# Shaping a nanobody against an XRE family transcriptional regulator

A lone tyrosine is the only aromatic residue in a mostly helical site on this target, an XRE family transcriptional regulator from Alteromonadales, or possibly one domain of it. The structures and outcomes described here are all computed predictions, and none has been tested in the laboratory.

Target sequence: MQVKSFFTERLKQARQSMKISQKDLGIKIGIDPGSASGRMNHYETGRHMPDIAILKKMATELNVPVNYFFCESEESATLACLIDKLDENGKRKLIQLLQAK

Starting nanobody: QVQLQESGGGLVQAGESLRLSCAASGGTSSLKAMGWFRQAPGKEREFVASINLLLERTYAMDFVKGRFTISRDNSKNTLYLQMNSLKPEDTAVYYCAATEEIRFGLDEKSAEYWGQGTQVTVSS

Here is the predicted structure of the unmutated complex.
């Protein structure tokens, strides 16, 4: 229940920020055009949970990392997106910073 | 103290456009999100659009889909709401809001600073 609540809100927020309809997102991730709107609405209302393959495709189209969908706090969701923008050197430096305390 | 001042409201005919401005002052470098809300007569204040200043992502409600665009100037001191194809249903007082809290999206509970509002009236 709580995981569904965070997922549906995160999906909706990311889709709206890209200004893309449920139908268009569904088509972009490979759902048949005739069922895309309905399938995506079921994901956004929590009636169905997408499998990992669908999650990866949604993350790519919405320009967010997959773990964003499951971040419970606003800070964690923001951090996930910021970390995803770093290249490998930037991530390495961040790891070193956090380990040094 | 962050202060927000809206301008650009007025009376327009249906189908016309308006651009609202929100001038922010007083320690604005700490802001994490800014946005627009509106309140029509007899209704509760509702979210319209926001911008996440850390991620530089915008969010807008479906009811303004494609008609309203939120943006800001390069100095990050002025927020804009470009409103195209205005309808009588868009008649409301429009409020600028902001927060220093880390938020992915802005909602009324997370908004810490509010402007006084600017009236937008759309006649048919």
């Amino acid at each position: 229940m709580q995981v569904k609540s965070f997922f549906t809100e995160r999906l909706k927020q990311a889709r709206q920020s890209m200004k893309i309809s449920q139908k268009d997102l569904g088509i972009k991730i490979g759902i048949d055009p005739g069922s895309a709107s309905g399938r995506m609405n079921h994901y956004e209302t929590g009636r169905h949970m997408p499998d990992i393959a669908i999650l990866k495709k949604m993350a790519t189209e919405l320009n967010v990392p997959v773990n964003y969908f499951f971040c419970e706090s606003e800070e964690s969701a923001t951090l996930a997106c910021l970390i995803d923008k770093l290249d490998e050197n930037g991530k390495r430096k961040l790891i070193q910073l956090l380990q040094a305390k | 103290q962050v202060q927000l001042q809206e301008s650009g409201g007025g009376l327009v005919q249906a189908g016309e456009s308006l651009r609202l401005s929100c001038a922010a002052s007083g320690g604005t470098s700490s802001l994490k999100a800014m946005g627009w809300f509106r309140q029509a007569p007899g209704k509760e204040r509702e979210f319209v659009a926001s911008i996440n200043l850390l991620l530089e992502r915008t969010y807008a409600m479906d009811f303004v889909k494609g008609r309203f665009t939120i943006s800001r100037d390069n100095s990050k001191n002025t927020l804009y709401l470009q409103m195209n194809s205005l309808k009588p249903e868009d008649t409301a007082v429009y409020y600028c809001a902001a927060t220093e809290e880390i938020r992915f999206g802005l909602d009324e509970k997370s908004a810490e600073y509010w402007g006084q509002g600017t009236q937008v009236t759309v006649s048919s």

Numbering runs sequentially along each chain, not by an antibody scheme, and substitutions always belong to the binder.

At the start, the binder's CDR2 sets Leu55 against target Thr78, Cys81 and Leu82, Arg57 against Ser17, and Tyr59 against Gln13 and Ser17. In CDR3, Ile102 meets target Glu75 and Thr78, while Phe104 lies against Gln13, Tyr68, Ala77 and Cys81 and hydrogen-bonds through its backbone to Glu74. Each variant is made from, and compared with, the best design so far.

## 1. What does I102L + F104Y + G105E do?

It brings a large predicted loss, with no reliable placement on the target. A hydroxyl may not suit Phe104's partly nonpolar surroundings, and Glu105 could repel target Glu74, but these three CDR3 substitutions cannot be judged separately.

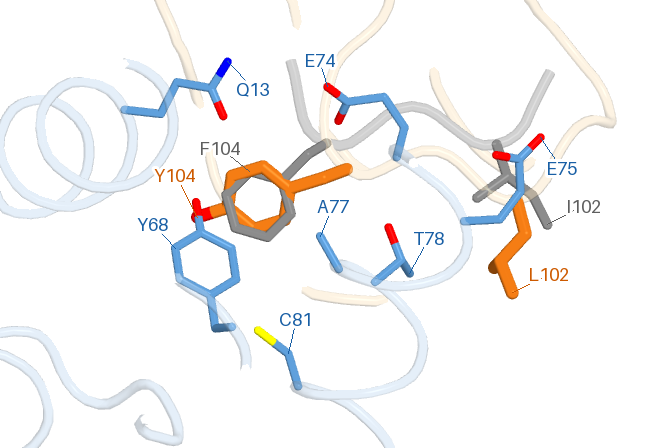
F104Y and I102L near target Gln13, Tyr68, Glu75 and Thr78, with old side chains gray, new ones orange and target residues blue. Throughout, dashed lines are the polar contacts of just the one model drawn; the discussion ignores those that don't recur across predictions.

## 2. How does L54I fare?

This variant is expected to be a weaker binder. In CDR2, Leu54 only grazes target Thr78 and Leu82, whereas isoleucine rests against both. The closer contact does not explain the loss.

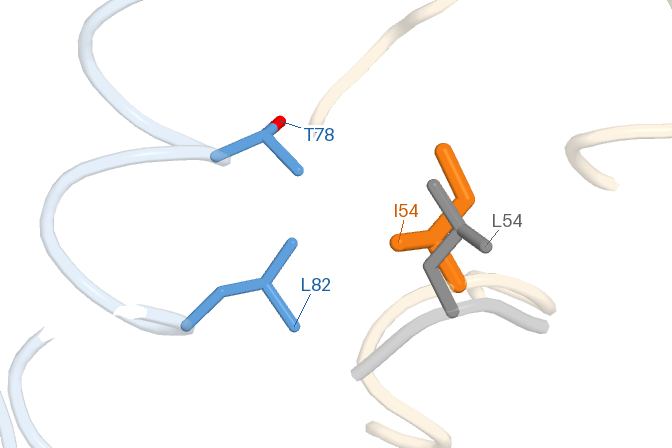
L54I beside target Thr78 and Leu82.

## 3. What comes of K32S + L54Y + I102V + D107S?

The predicted loss is large, and the binding arrangement becomes uncertain. Lys32 and Asp107 have no lasting target contact to lose. Tyrosine may crowd position 54, or valine may fall short of target Glu75 and Thr78, which Ile102 reaches.

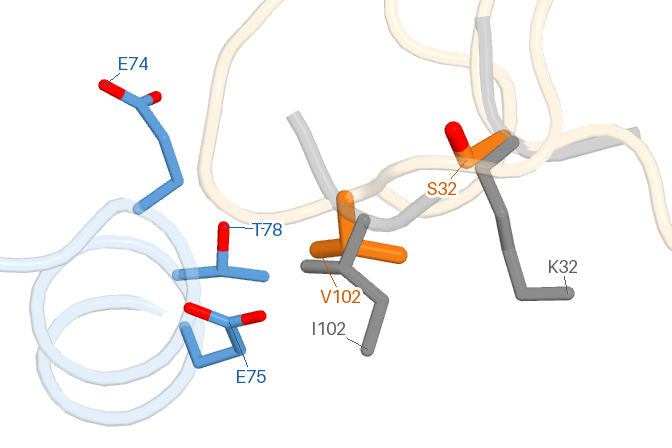
I102V and K32S overlaid on the earlier pose, with target Glu74, Glu75 and Thr78.

## 4. What is the effect of G105K?

It gives a predicted gain and becomes the best design so far. Like the glycine, Lys105 only brushes target Gln13 and Glu74, but contacts shift elsewhere. Binder Asn52 gains a hydrogen bond to target Thr78, binder Asp62 forms a salt bridge with Lys12, and Ile102 reaches Glu74. Hydrogen bonds from Leu55's backbone to target Lys85 and from Arg57 to Ser17 disappear. Replacing glycine may steady CDR3, and a positive charge may suit the nearby glutamate.

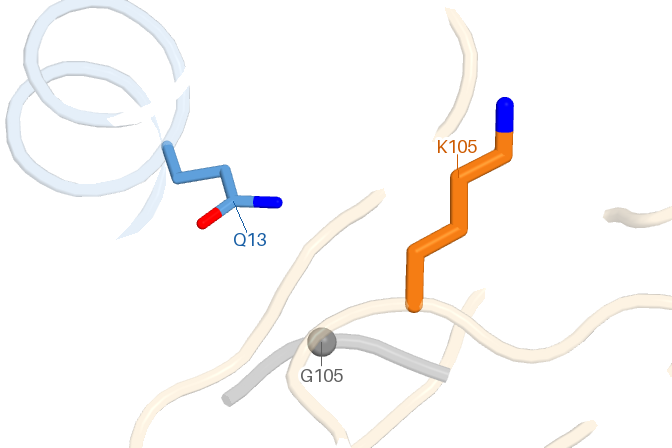
G105K with target Gln13.

## 5. Where does Y59E lead?

It leads to a predicted loss. The CDR2 tyrosine leans on target Gln13, while glutamate merely skims Gln13 and Gln16. The ring probably supplies a broad contact surface that a smaller, charged side chain cannot.

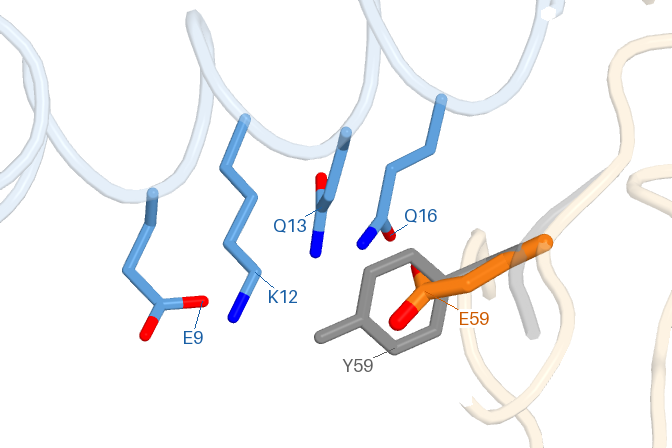
Y59E near target Lys12, Gln13 and Gln16.

## 6. What follows from L54F + Y59F + R103H + F104L?

A much weaker binder is expected, and no dependable pose emerges. Leucine removes the ring that Phe104 sets against target Gln13, Tyr68 and Ala77, while Phe54 adds bulk beside Thr78. Either could matter, as could the other two substitutions.

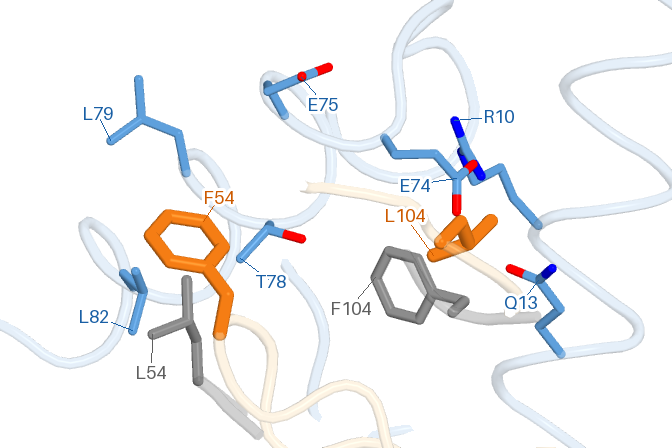
F104L and L54F superposed on the earlier pose, near target Gln13, Glu74, Thr78 and Leu82.

## 7. How does L55Y + R57N + Y59R turn out?

The result is a large predicted loss, with the nanobody's position left unresolved. Three CDR2 contacts are altered together: Leu55 on target Thr78, Cys81 and Leu82, Tyr59 on Gln13, and Arg57's hydrogen bonds to the backbone of target Leu62 and Asn63. Asparagine is probably too short to keep those bonds.

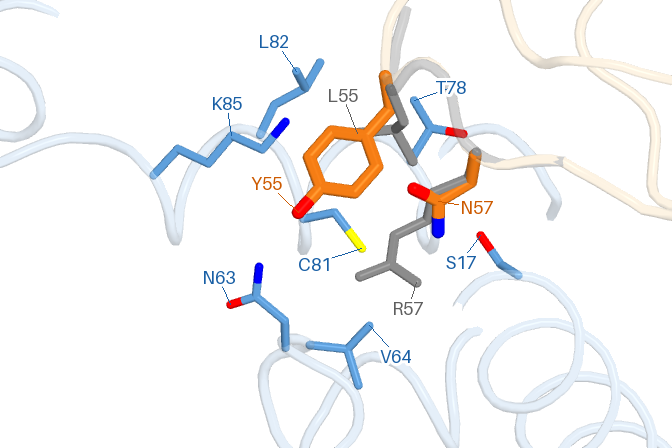
L55Y and R57N laid over the earlier pose, with target Ser17, Asn63, Cys81 and Leu82.

## 8. What happens with N52Q + L54I + R57W?

This variant is expected to be a stronger binder, and all three substitutions are carried forward. Gln52 keeps the hydrogen bond to target Thr78, and Ile54 touches Leu82 as well as Thr78. Trp57 gives up arginine's hydrogen bonds but spreads across target Gln13, Ala14, Ser17, Val64, Tyr68 and Cys81, a largely nonpolar patch that plausibly suits a broad ring.

Elsewhere, Phe104 leaves target Tyr68, Ile102 leaves Thr78, and a binder backbone hydrogen bond shifts from Thr58 with Ser17 to Ala60 with Gln16. The gain belongs to the combination, since L54I alone was a predicted loss earlier.

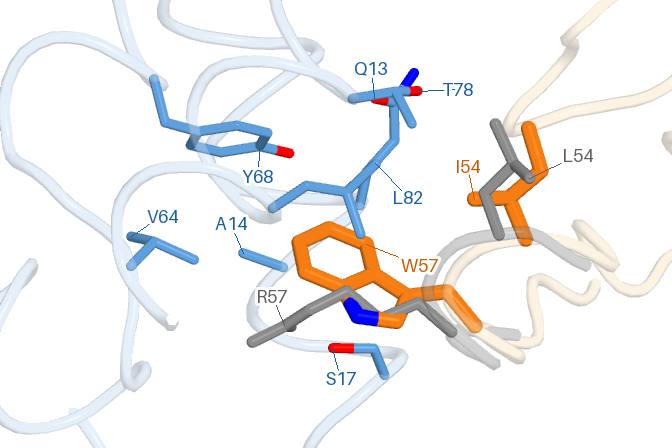
R57W and L54I among target Ala14, Ser17, Val64, Tyr68, Thr78 and Leu82.

## 9. What does W57I + Y59Q + F104N change?

Predicted binding falls sharply, and no trustworthy complex forms. The variant removes three aromatic rings, all of which touch target Gln13. The smaller replacements probably leave too much of the site uncovered.

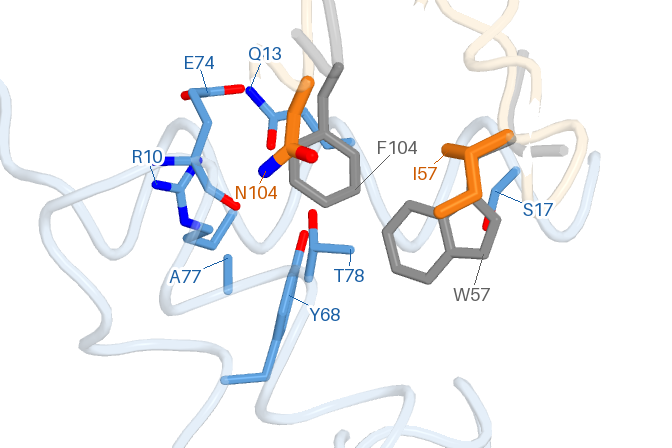
F104N and W57I mapped onto the earlier pose, near target Gln13, Ser17, Tyr68 and Ala77.

## 10. What results from I54Y + W57R + I102V?

A large loss is predicted, without a convincing pose. Arginine may not replace Trp57's cover of target Val64 and Tyr68. Ile54's fit at Leu82 and Ile102's at Glu74 and Glu75 are also at stake, so the cause stays open.

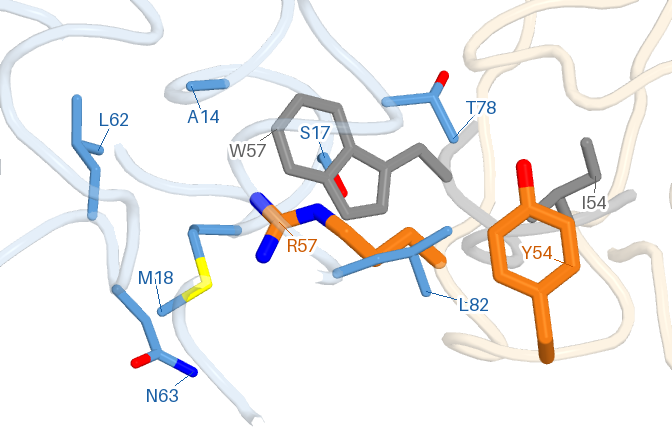
W57R and I54Y with target Ala14, Ser17, Thr78 and Leu82.

## 11. How does F104M compare?

It is expected to be a weaker binder. Phe104 contacts target Gln13, Glu74, Ala77 and Thr78, with a backbone hydrogen bond to Glu74. Methionine keeps only Gln13, suggesting that the ring's flat shape matters beyond its hydrophobicity.

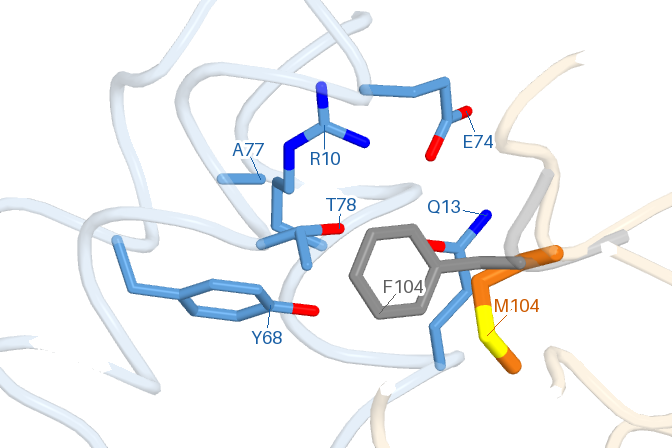
F104M near target Gln13, Glu74, Ala77 and Thr78.

## 12. What does R103Y bring?

It brings a large predicted loss. Both arginine and tyrosine make only glancing contact with target Glu74, so the contacts offer no explanation. Arginine's charge may help near that glutamate, or it may support the shape of CDR3.

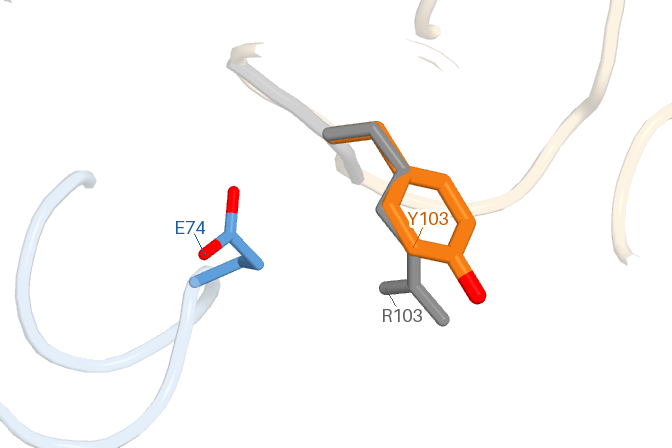
R103Y beside target Glu74.

## 13. How does I54L + W57F + I102P perform?

Expect a far weaker binder. Leu54 loses target Leu82 and scarcely meets Thr78. Phe57 keeps Ala14, Ser17, Val64 and Tyr68 but misses Gln13 and Cys81, and Pro102 trades Glu74 and Glu75 for Thr78. Binder Thr58 regains a backbone hydrogen bond to Ser17, which apparently cannot offset the thinner packing.

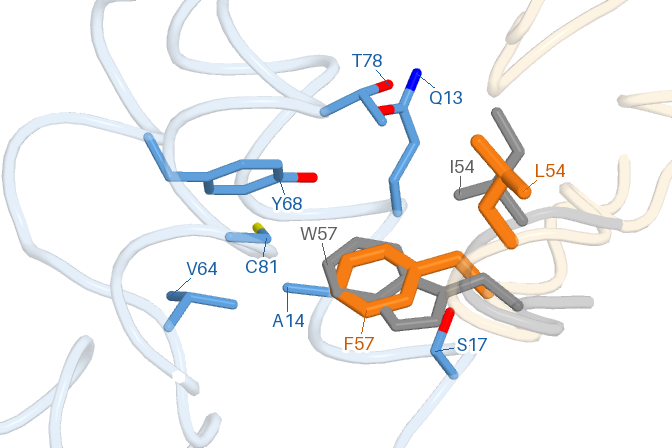
W57F and I54L among target Ser17, Val64, Tyr68, Thr78 and Cys81.

## 14. What is the outcome of I54H + W57H + Y59D + R103H?

The predicted loss is large, and the docking is uncertain. Histidines are more polar than Ile54 and Trp57, which may suit target Leu82 and Val64 poorly. Asp59 also removes the ring lying along Lys12, Gln13 and Gln16, and His103 largely loses arginine's charge.

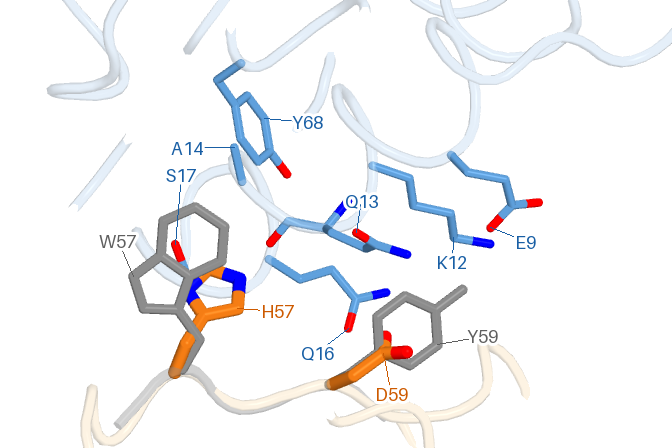
W57H and Y59D overlaid on the earlier pose, with target Lys12, Gln13, Gln16 and Tyr68.

## 15. What comes of Q52R + I54L + W57R + E112D?

This should be a much weaker binder by prediction, with no settled pose. Long, charged arginines replace Gln52, which hydrogen-bonds to target Thr78, and the broadly packed Trp57. They seem likelier causes than Glu112, which has no stable target contact, though Leu54 may contribute.

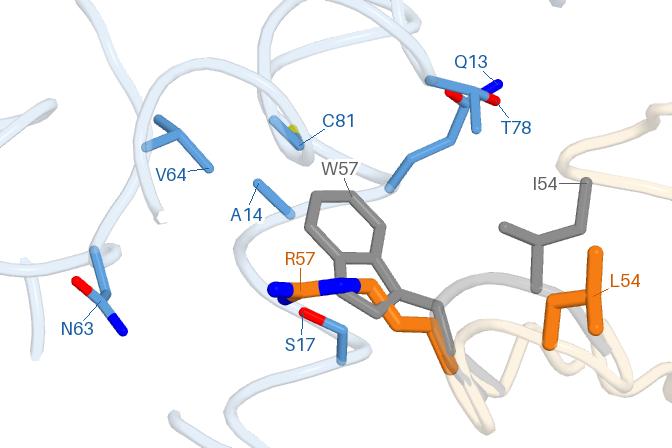
W57R and I54L superposed on the earlier pose, near target Ser17, Val64, Thr78 and Cys81.

## 16. How does F104K fare?

Alone, it causes a large predicted loss and leaves the pose in doubt. Although target Glu74 is nearby, a flexible, charged side chain seems a poor substitute for a ring against Ala77 and Thr78.

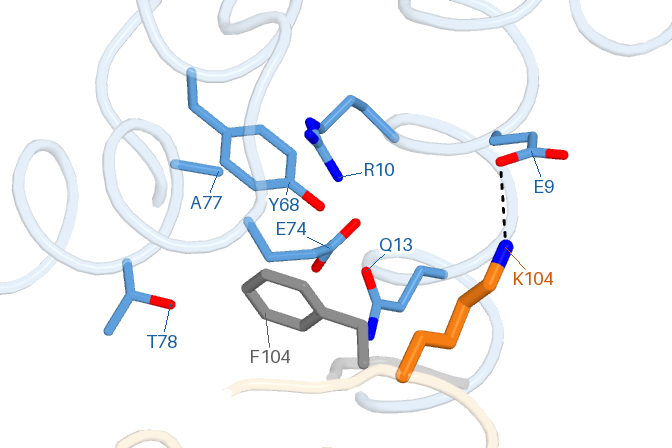
F104K with target Gln13, Glu74, Ala77 and Thr78.

## 17. What does S110D do?

Predicted binding is essentially unchanged, and the variant is not kept. Neither residue at this CDR3 position holds a target contact. The salt bridge from binder Asp62 to target Lys12 disappears, suggesting that it contributes little.

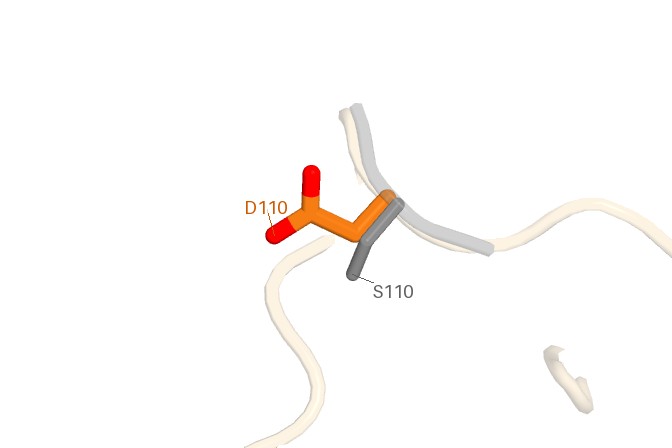
S110D, with no target residue close enough to draw.

## 18. What happens with L31I + K32S + E56G + S110D?

The combination gives a predicted gain and is kept. None of these positions has a lasting target contact before or after, so the effect is probably indirect, perhaps through glycine letting CDR2 resettle. Binder Thr58 gains a backbone hydrogen bond to target Lys19, while Tyr59 leaves Lys12, meets Ser17 and hydrogen-bonds to Gln13's backbone. Trp57 loses Gln13, and Ala60 loses its bond to Gln16.

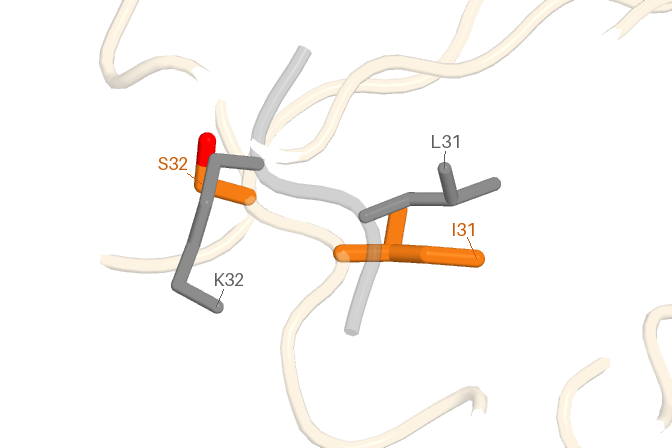
L31I and K32S, with no target residue near enough to show.

## Which design comes out on top?

Variant 18 is the best overall and is expected to be a far stronger binder than the start, with a confidently modelled interface. It carries L31I + K32S + N52Q + L54I + E56G + R57W + G105K + S110D.

Final sequence: QVQLQESGGGLVQAGESLRLSCAASGGTSSISAMGWFRQAPGKEREFVASIQLILGWTYAMDFVKGRFTISRDNSKNTLYLQMNSLKPEDTAVYYCAATEEIRFKLDEKDAEYWGQGTQVTVSS

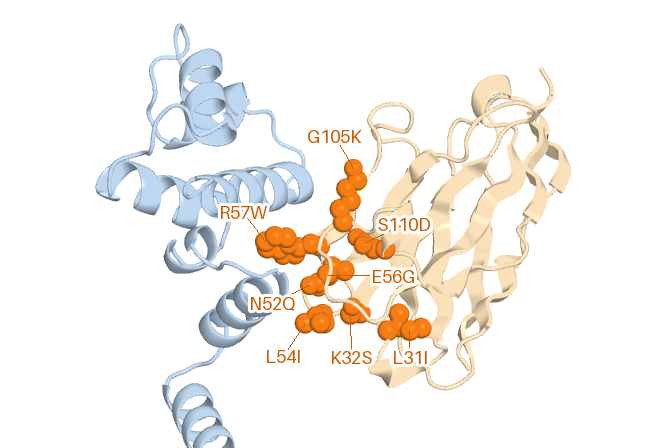
The final complex, with the target pale blue, the binder pale orange and side chains that differ from the start as orange spheres.

## What does this target want from a binder?

The predictions favor three aromatic binder residues: Trp57 over target Ala14, Ser17, Val64, Tyr68 and Cys81; Tyr59 along Gln13, Gln16 and Ser17; and Phe104 against Gln13, Glu74 and Ala77. Single substitutions support the rings at 59 and 104, whereas Trp57 succeeds only as part of a combination.

Around them, the favored design places aliphatic Ile54 and Leu55 on target Thr78 and Leu82, and Ile102 on Glu74 and Glu75. Polar Gln52 and Thr58 hydrogen-bond to target Thr78 and Lys19. Arg103 and Lys105 are preferred near Glu74, despite little direct contact.

The predictions argue against glutamate at 59, methionine or lysine at 104, and tyrosine at 103. Rings at 54 and replacements for Trp57 also fare badly, though always alongside other substitutions.